The nanobody covered a mostly helical surface of its target, a helix-turn-helix transcriptional regulator from Phascolarctobacterium. The site ran along a helix near the N-terminus and onto another near the C-terminus, mixing charged and polar side chains with a few hydrophobic ones.

Target sequence: MDKERTLMAQLIGEYIVSTRRDKHIRQYALAARADIPQRTLRTLEKGEVDISVYQLSRIVRALDEDMQSFWEELQKDMKVRE

Starting nanobody: EVQLVESGGGLVQPGGSLRLSCAASGFKFRYAYMSWVRQAPGKGLEWVATINSFGDDIDYVDSVKGRFTISRDNAKKSLYLQMNSLRAEDTAVYYCAKVLQKNREILSRGQGTLVTVSS

Predicted starting complex, target first:
């Protein structure tokens, strides 16, 4: 249970970092677009805290990405041990 | 479905070279952190090298630094390991792995390709 939550937080953080870097968006710029403190985004990107659905939706929208595609990609890594 | 297929293994003499390839499918390869890991006969898995999604952050285990080069081609969804100056102790099954950046934990890996370095 705690292991699965930790993995999810880490994967979400890594997907955020990879996506914003691919689009050439600096961390501070993404934080501004998503209307969250940069310190908060930094912690989320490191996978150190759980993200709320609301926070995730704001970040994914700020990345100009689709929540469904993001979630489908995440599921591939959550299911890989089956 | 995440798939990773290694190729390019074989028998080579000490001091020789070999290039491993890994074909990836079923996930967004260009966003993934990738590693090569290896398992010598009768031993556990050993981490060899990691490359970030853009190819600009690379790390190696000390025993292969200067001899091995990890690379990737995101357009071809491929990961590579160029192995030069091979030694008998490099003999192992080499696995291509999709990993977490934070701790290099293996999320997925392929079936492996055997590299034998022998006179």
């Amino acid at each position: 249970m705690d292991k699965e939550r930790t993995l999810m937080a880490q994967l979400i953080g890594e997907y955020i970092v990879s996506t914003r870097r691919d689009k050439h968006i600096r961390q501070y710029a993404l934080a501004a677009r998503a209307d969250i403190p940069q310190r908060t985004l930094r912690t989320l990107e490191k996978g150190e805290v759980d993200i709320s659905v609301y926070q995730l939706s704001r970040i994914v929208r700020a990345l100009d990405e689709d929540m469904q595609s993001f979630w489908e990609e995440l599921q591939k890594d959550m299911k890989v041990r089956e | 479905e995440v798939q990773l297929v290694e190729s390019g293994g074989g028998l080579v003499q000490p001091g020789g070279s070999l290039r491993l390839s890994c074909a990836a499918s079923g996930f967004k390869f260009r966003y993934a952190y990738m590693s090569w890991v290896r398992q010598a006969p009768g031993k556990g898995l050993e981490w060899v090298a990691t490359i970030n999604s853009f190819g600009d952050d690379i790390d190696y285990v000390d025993s292969v630094k200067g001899r091995f080069t990890i690379s990737r081609d995101n357009a071809k969804k491929s990961l590579y390991l160029q192995m030069n100056s091979l030694r008998a102790e490099d003999t192992a099954v080499y696995y291509c792995a999709k990993v977490l950046q934070k701790n290099r934990e293996i999320l997925s890996r392929g079936q492996g390709t055997l590299v034998t370095v022998s006179s």

All structures and binding effects here were computed, and none was measured. Residues are numbered sequentially along each chain, without an antibody numbering scheme. Each candidate was made from, and compared with, the best design so far, called the template.

## Candidate 1: L100S

In CDR3, L100 rested against target residues L7, Q10, L11 and E14. Its replacement with serine was disfavored by the calculation. No reliable binding pose emerged, probably because a small polar side chain could not cover this partly hydrophobic patch.

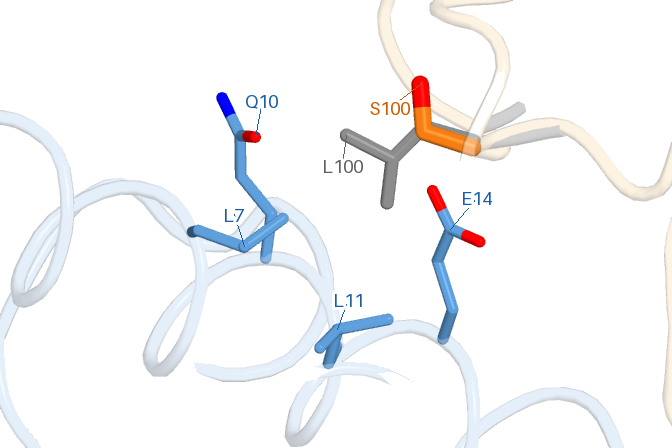
L100S overlaid on the template's pose, with the old side chain gray, the new one orange, and target L7, Q10, L11 and E14 blue. Dashes in these pictures mark polar contacts in a single prediction; a bond that most other predictions lack is treated as absent in the text.

## Candidate 2: D56W

Tryptophan replaced D56 of CDR2, which formed a salt bridge with target R21. The candidate was predicted to bind more weakly. It could not be placed with confidence, and the lost charge pair, perhaps with the added bulk, was a likely cause.

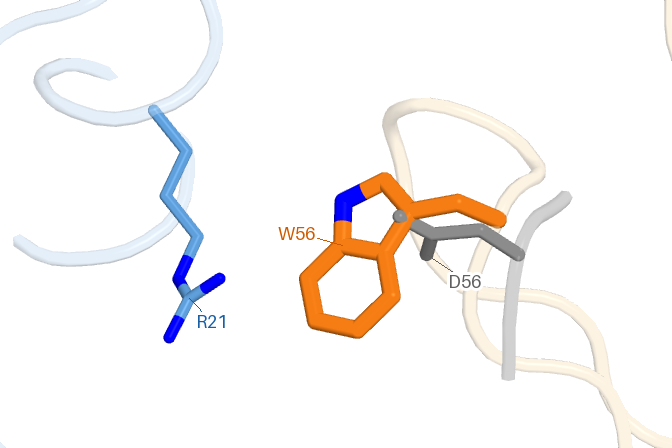
D56W beside target R21.

## Candidate 3: N52Y

N52, also in CDR2, only grazed target R21. Tyrosine left predicted binding about the same and was not kept. The ring made equally little contact with R21, so its extra size apparently went unused.

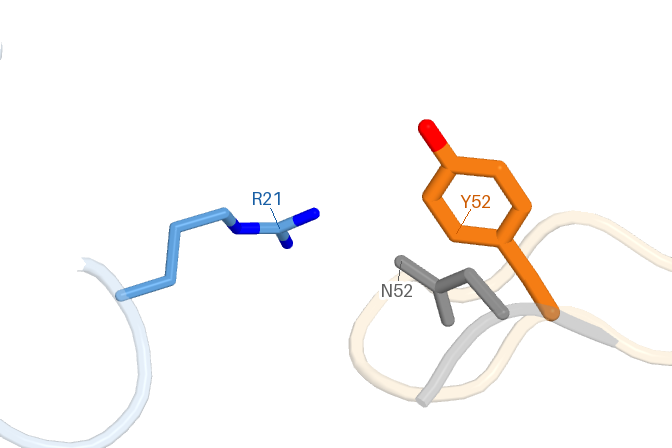
N52Y with target R21.

## Candidate 4: S53N

The neighboring S53 lay at the edge of contact with target S18. The calculation had no clear preference between serine and asparagine, and serine stayed. The new side chain also just brushed S18, suggesting that neither polar group contributed much.

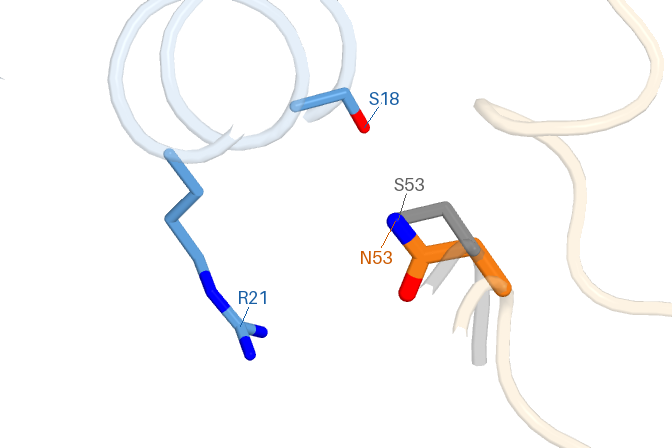
S53N near target S18 and R21.

## Candidate 5: D56T+L107E

This pair changed D56, the partner of target R21, and L107 of CDR3, which leaned on target D77. It gave a poorer predicted binder, leaving the starting design as the template. The pose was uncertain. Removing the salt bridge and placing an acid near D77 could each have hurt, but their effects were not separated.

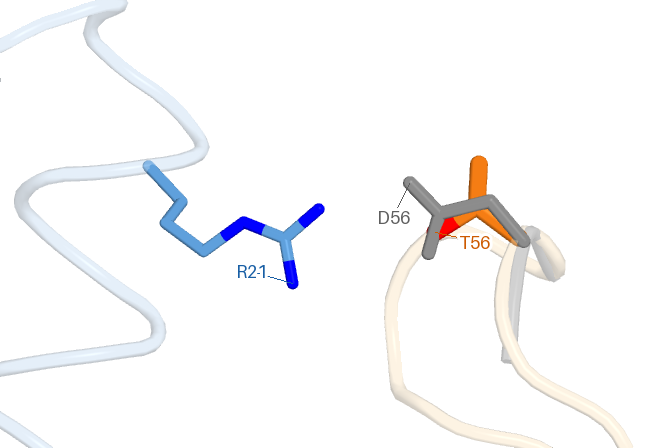
D56T overlaid on the template's pose, with target R21.

## Candidate 6: Y31I

Y31 of CDR1 lay against target S18 and D22, with a backbone hydrogen bond to S18 and another hydrogen bond to D22. With isoleucine, the nanobody was predicted to bind more tightly, and it became the template. I31 gave up the bond to D22, kept the other contacts and reached target Y15. A branched hydrocarbon against that aromatic residue was plausibly worth more than the lost bond.

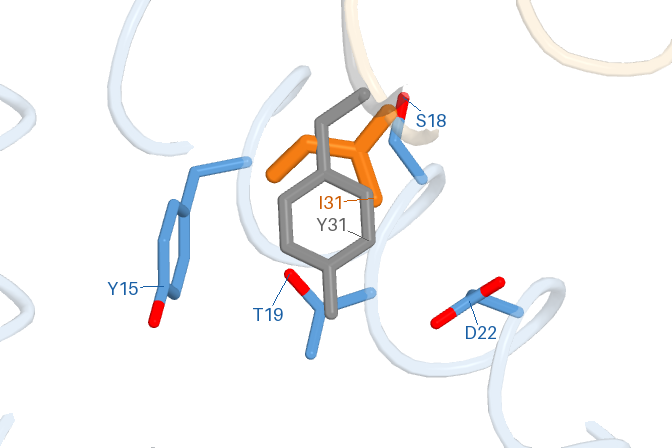
Y31I among target Y15, S18, T19 and D22.

## Candidate 7: S53P

S53, still in marginal contact with target S18, was changed to proline. The calculation favored the mutation, which was carried forward. P53 itself hardly met S18, but the binder's F54 now settled against that residue. Proline restricts the backbone and may have positioned CDR2 in a way that serine and asparagine did not.

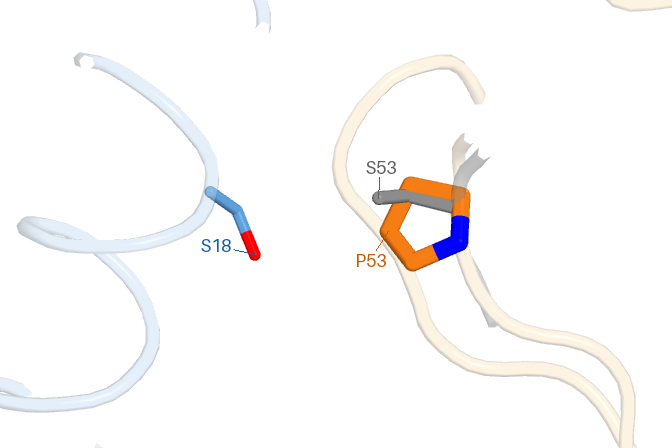
S53P beside target S18.

## Candidate 8: Q101Y+E105Q

In CDR3, Q101 lay against target E14 and made a backbone hydrogen bond to it, while E105 had no consistent partner. The double mutant was a better predicted binder and became the template. Y101 kept only the backbone bond, and Q105 skimmed target L7. These contacts did not explain the gain, and neither mutation could be credited alone.

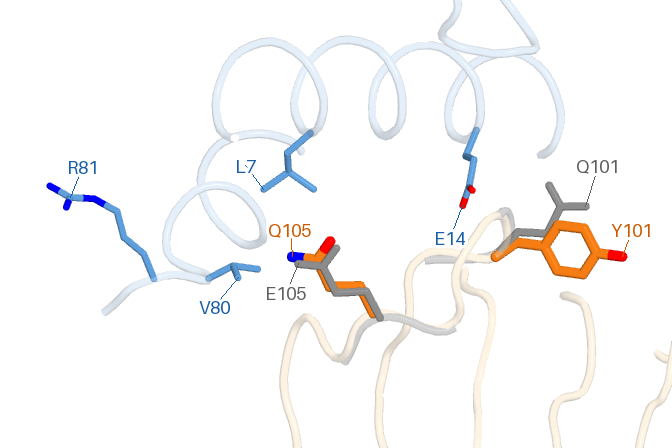
Q101Y+E105Q with target L7, E14, V80 and R81.

## Candidate 9: I106V

I106 of CDR3 made no lasting contact with the target. Shortening it to valine had little effect on predicted binding, so the template stood. V106 also stayed off the target, which probably made the missing carbon unimportant.

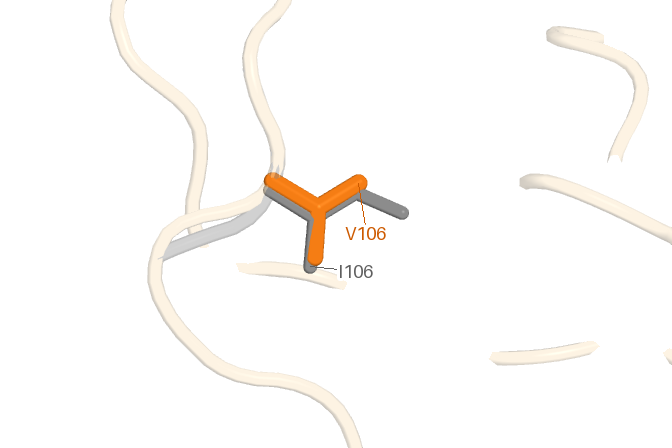
I106V, with no target residue near enough to draw.

## Candidate 10: Y33S

Serine replaced Y33 of CDR1, which made only glancing contact with target E14. This candidate was favored by the calculation and took over as the template. S33 had no stable contact with the target, so the reason was unclear. Removing the ring may have given neighboring loops more room.

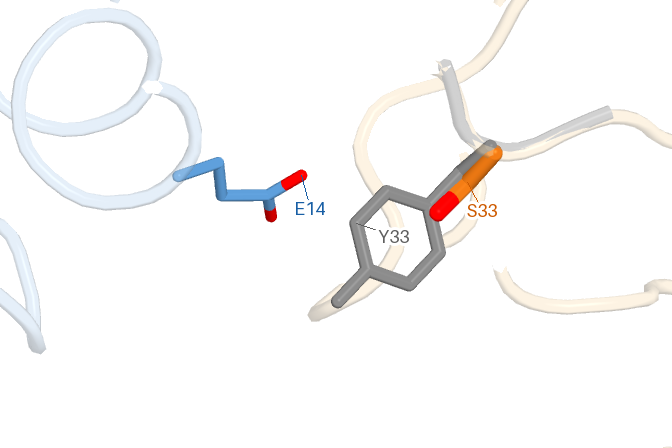
Y33S near target E14.

## Candidate 11: L100R+Y101K

Two basic residues replaced L100, which covered target Q10, L11 and E14, and Y101, with its backbone hydrogen bond to E14. The result was predicted to bind far more weakly and was dropped. R100 reached L7 as well as leucine's three partners, hydrogen-bonded to Q10 and formed a salt bridge with E14. However, K101 lost the backbone bond, and the binder's K98 and L107 lost their packing against target D77 and L11, respectively. The new polar contacts seemed to come at the expense of how CDR3 sat as a whole.

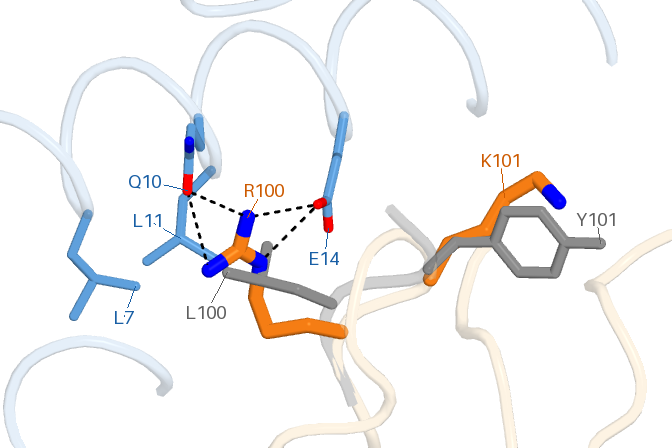
L100R+Y101K with target L7, Q10, L11 and E14.

## Candidate 12: L100F+Y101H

Phenylalanine and histidine were tried at the same positions, L100 over target Q10, L11 and E14, and Y101 bonded to E14. The calculation strongly disfavored the pair. H101 kept the backbone bond, but F100 met only Q10 and E14. The binder also lost K98's packing against target D77 and K102's backbone bond to E14. A rigid ring may have fitted leucine's site badly, though histidine could have shared the blame.

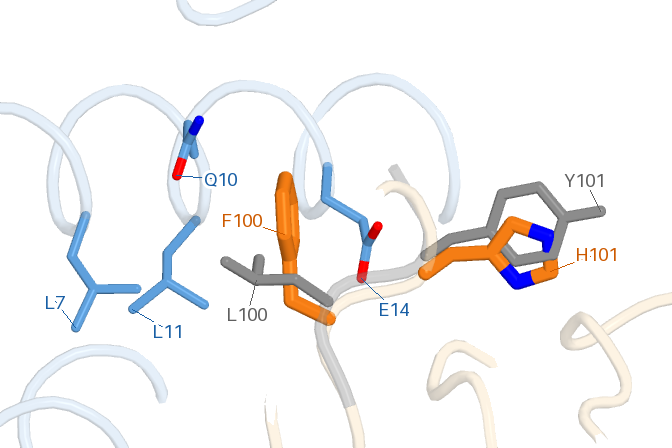
L100F+Y101H beside target L7, Q10, L11 and E14.

## Candidate 13: Y101E

Y101, linked to target E14 by a backbone hydrogen bond, was mutated alone. Predicted binding was essentially unchanged, and tyrosine was retained. E101 made the same bond despite sharing E14's charge, suggesting that the backbone mattered more here than the ring.

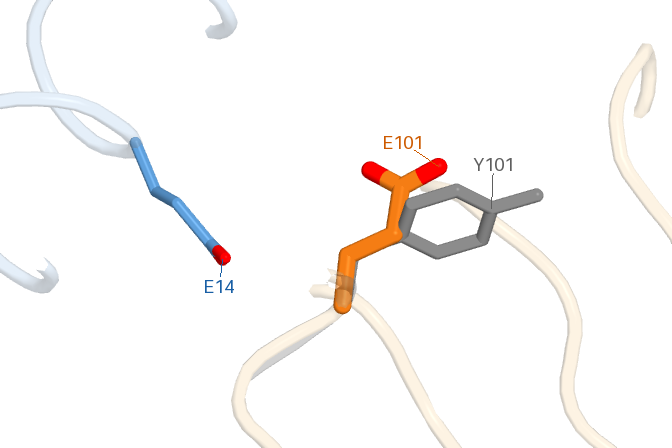
Y101E with target E14.

## Candidate 14: L107T

In the template, L107 contacted both L11 and D77 of the target. Threonine made a poorer predicted binder and was not adopted. T107 stayed against D77 and added a hydrogen bond to it, but no longer reached L11. The polar bond apparently did not repay the lost contact between leucines.

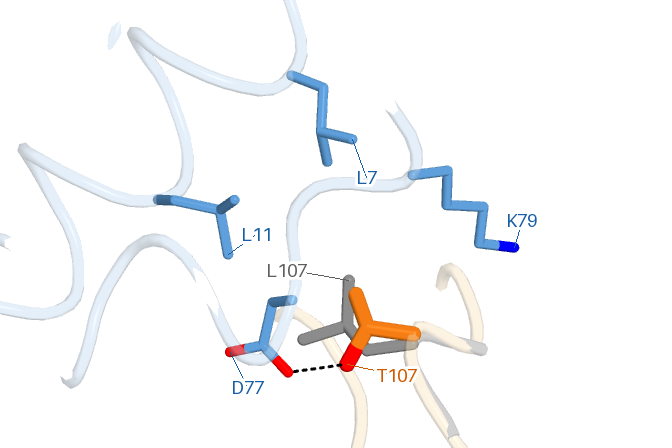
L107T among target L7, L11, D77 and K79.

## Candidate 15: K102L

K102 of CDR3 made a backbone hydrogen bond to target E14 and also bonded to the backbone of target K46. Leucine was neither favored nor disfavored, and the template stayed. L102 kept the E14 bond, lost the K46 bond and lay against target Q10. The contacts exchanged were probably minor ones.

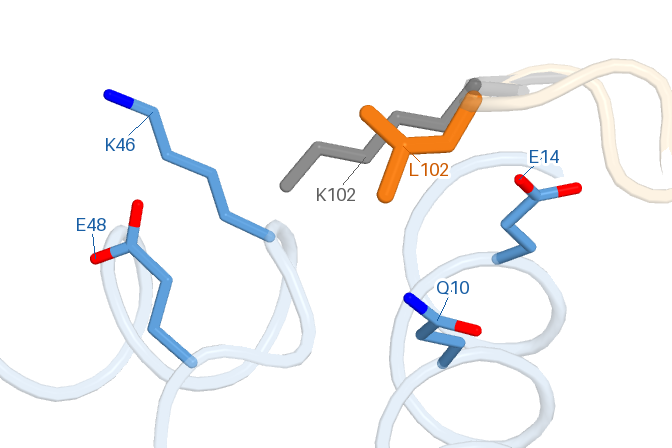
K102L with target Q10, E14, K46 and E48.

## Candidate 16: K102A

The same lysine, bonded to target E14 and K46, was trimmed to alanine. The candidate was predicted to bind about as tightly as the template and was set aside. A102 retained only the backbone bond to E14, while the binder's L100 gained contact with target L7. As with leucine, the lysine side chain appeared dispensable.

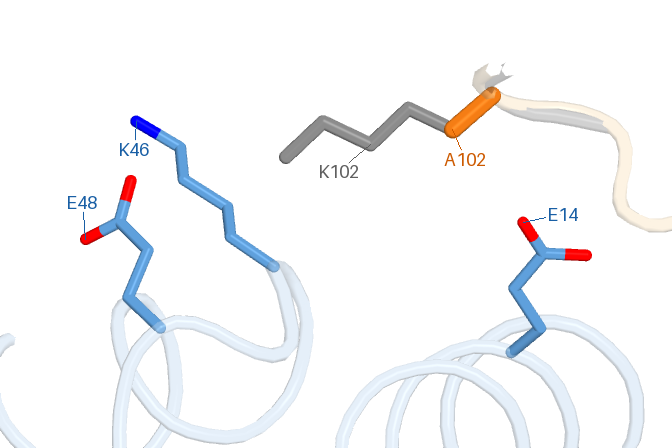
K102A near target E14, K46 and E48.

## Candidate 17: I31A+D56S

Smaller residues replaced I31, which sat against target Y15, S18 and D22, and D56, which paired with target R21. This was a much poorer predicted binder and was discarded. A31 held only the backbone bond to S18, and S56 scarcely reached R21. Losing both packing and a salt bridge likely accounted for the large drop, in unknown shares.

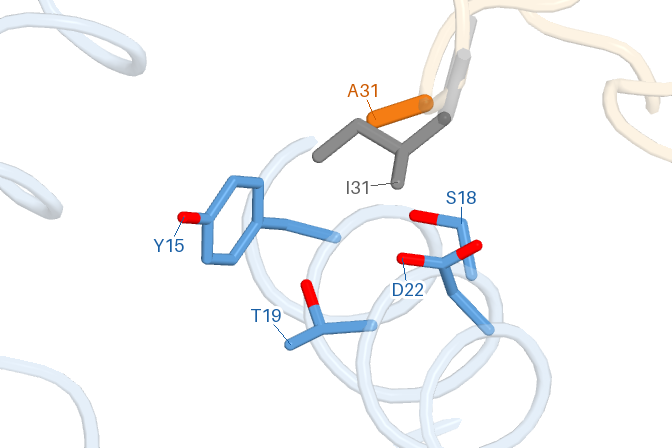
I31A with target Y15, S18, T19 and D22.

## Candidate 18: R30A+D56Q

R30 of CDR1 lay against target D22 in a salt bridge, and D56 formed another with target R21. The double mutant was predicted to bind more weakly than the template. A30 had no persistent contact, and Q56 made a hydrogen bond to R21. One neutral bond probably could not replace two charge pairs, although neither mutation was tested alone.

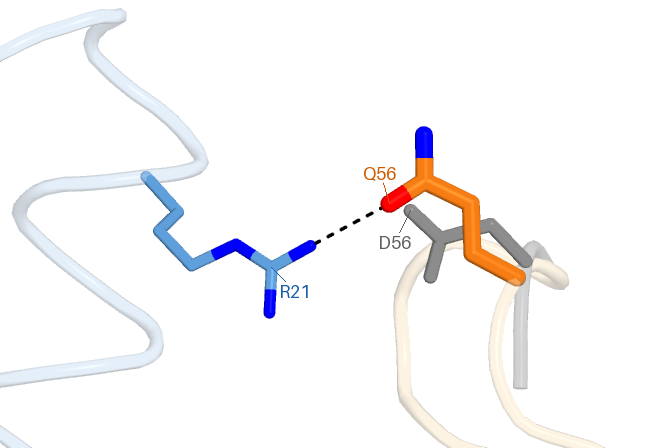
D56Q beside target R21.

## The resulting design

The best design overall was candidate 10, carrying Y31I+Y33S+S53P+Q101Y+E105Q. It was a far better predicted binder than the starting nanobody, and its interface was modelled with confidence.

Final nanobody: EVQLVESGGGLVQPGGSLRLSCAASGFKFRIASMSWVRQAPGKGLEWVATINPFGDDIDYVDSVKGRFTISRDNAKKSLYLQMNSLRAEDTAVYYCAKVLYKNRQILSRGQGTLVTVSS

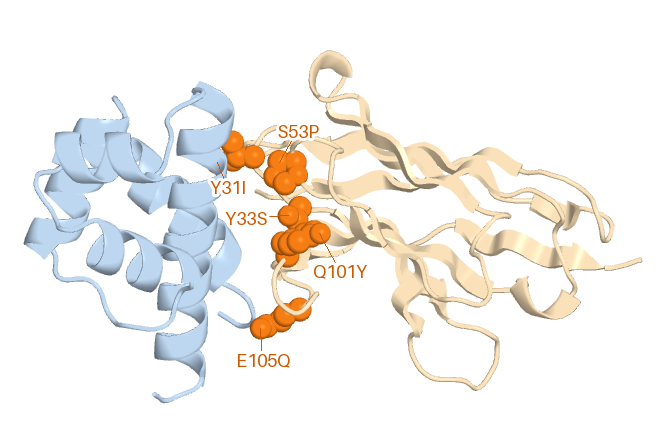
The whole final complex, with the target pale blue, the binder pale orange and side chains that differ from the start as orange spheres.

## What the predictions favored

The predictions favored medium-sized aliphatic side chains at three binder positions: I31 against target Y15, S18 and D22, L100 over Q10, L11 and E14, and L107 across L11 and D77. Beside these they favored complementary charges, most clearly an acid at 56 facing target R21. The salt bridge from R30 to target D22 probably helped too. Those from K98 to target D77 and K28 to target E65 went untested, as did the contacts with target E73 and K76.

At binder positions 101 and 102, the backbone hydrogen bonds to target E14 seemed to matter more than the side chains. Proline at 53 and serine at 33 were preferred despite little or no direct contact, perhaps through their effects on loop shape.

The changes to avoid, by these calculations, were removing the acid at 56, putting small polar residues at 100 or 107 and, on the evidence of paired mutations only, shrinking 31 to alanine or enlarging 100. Candidates that gained polar bonds while giving up packing against target L11 were still predicted to bind more weakly.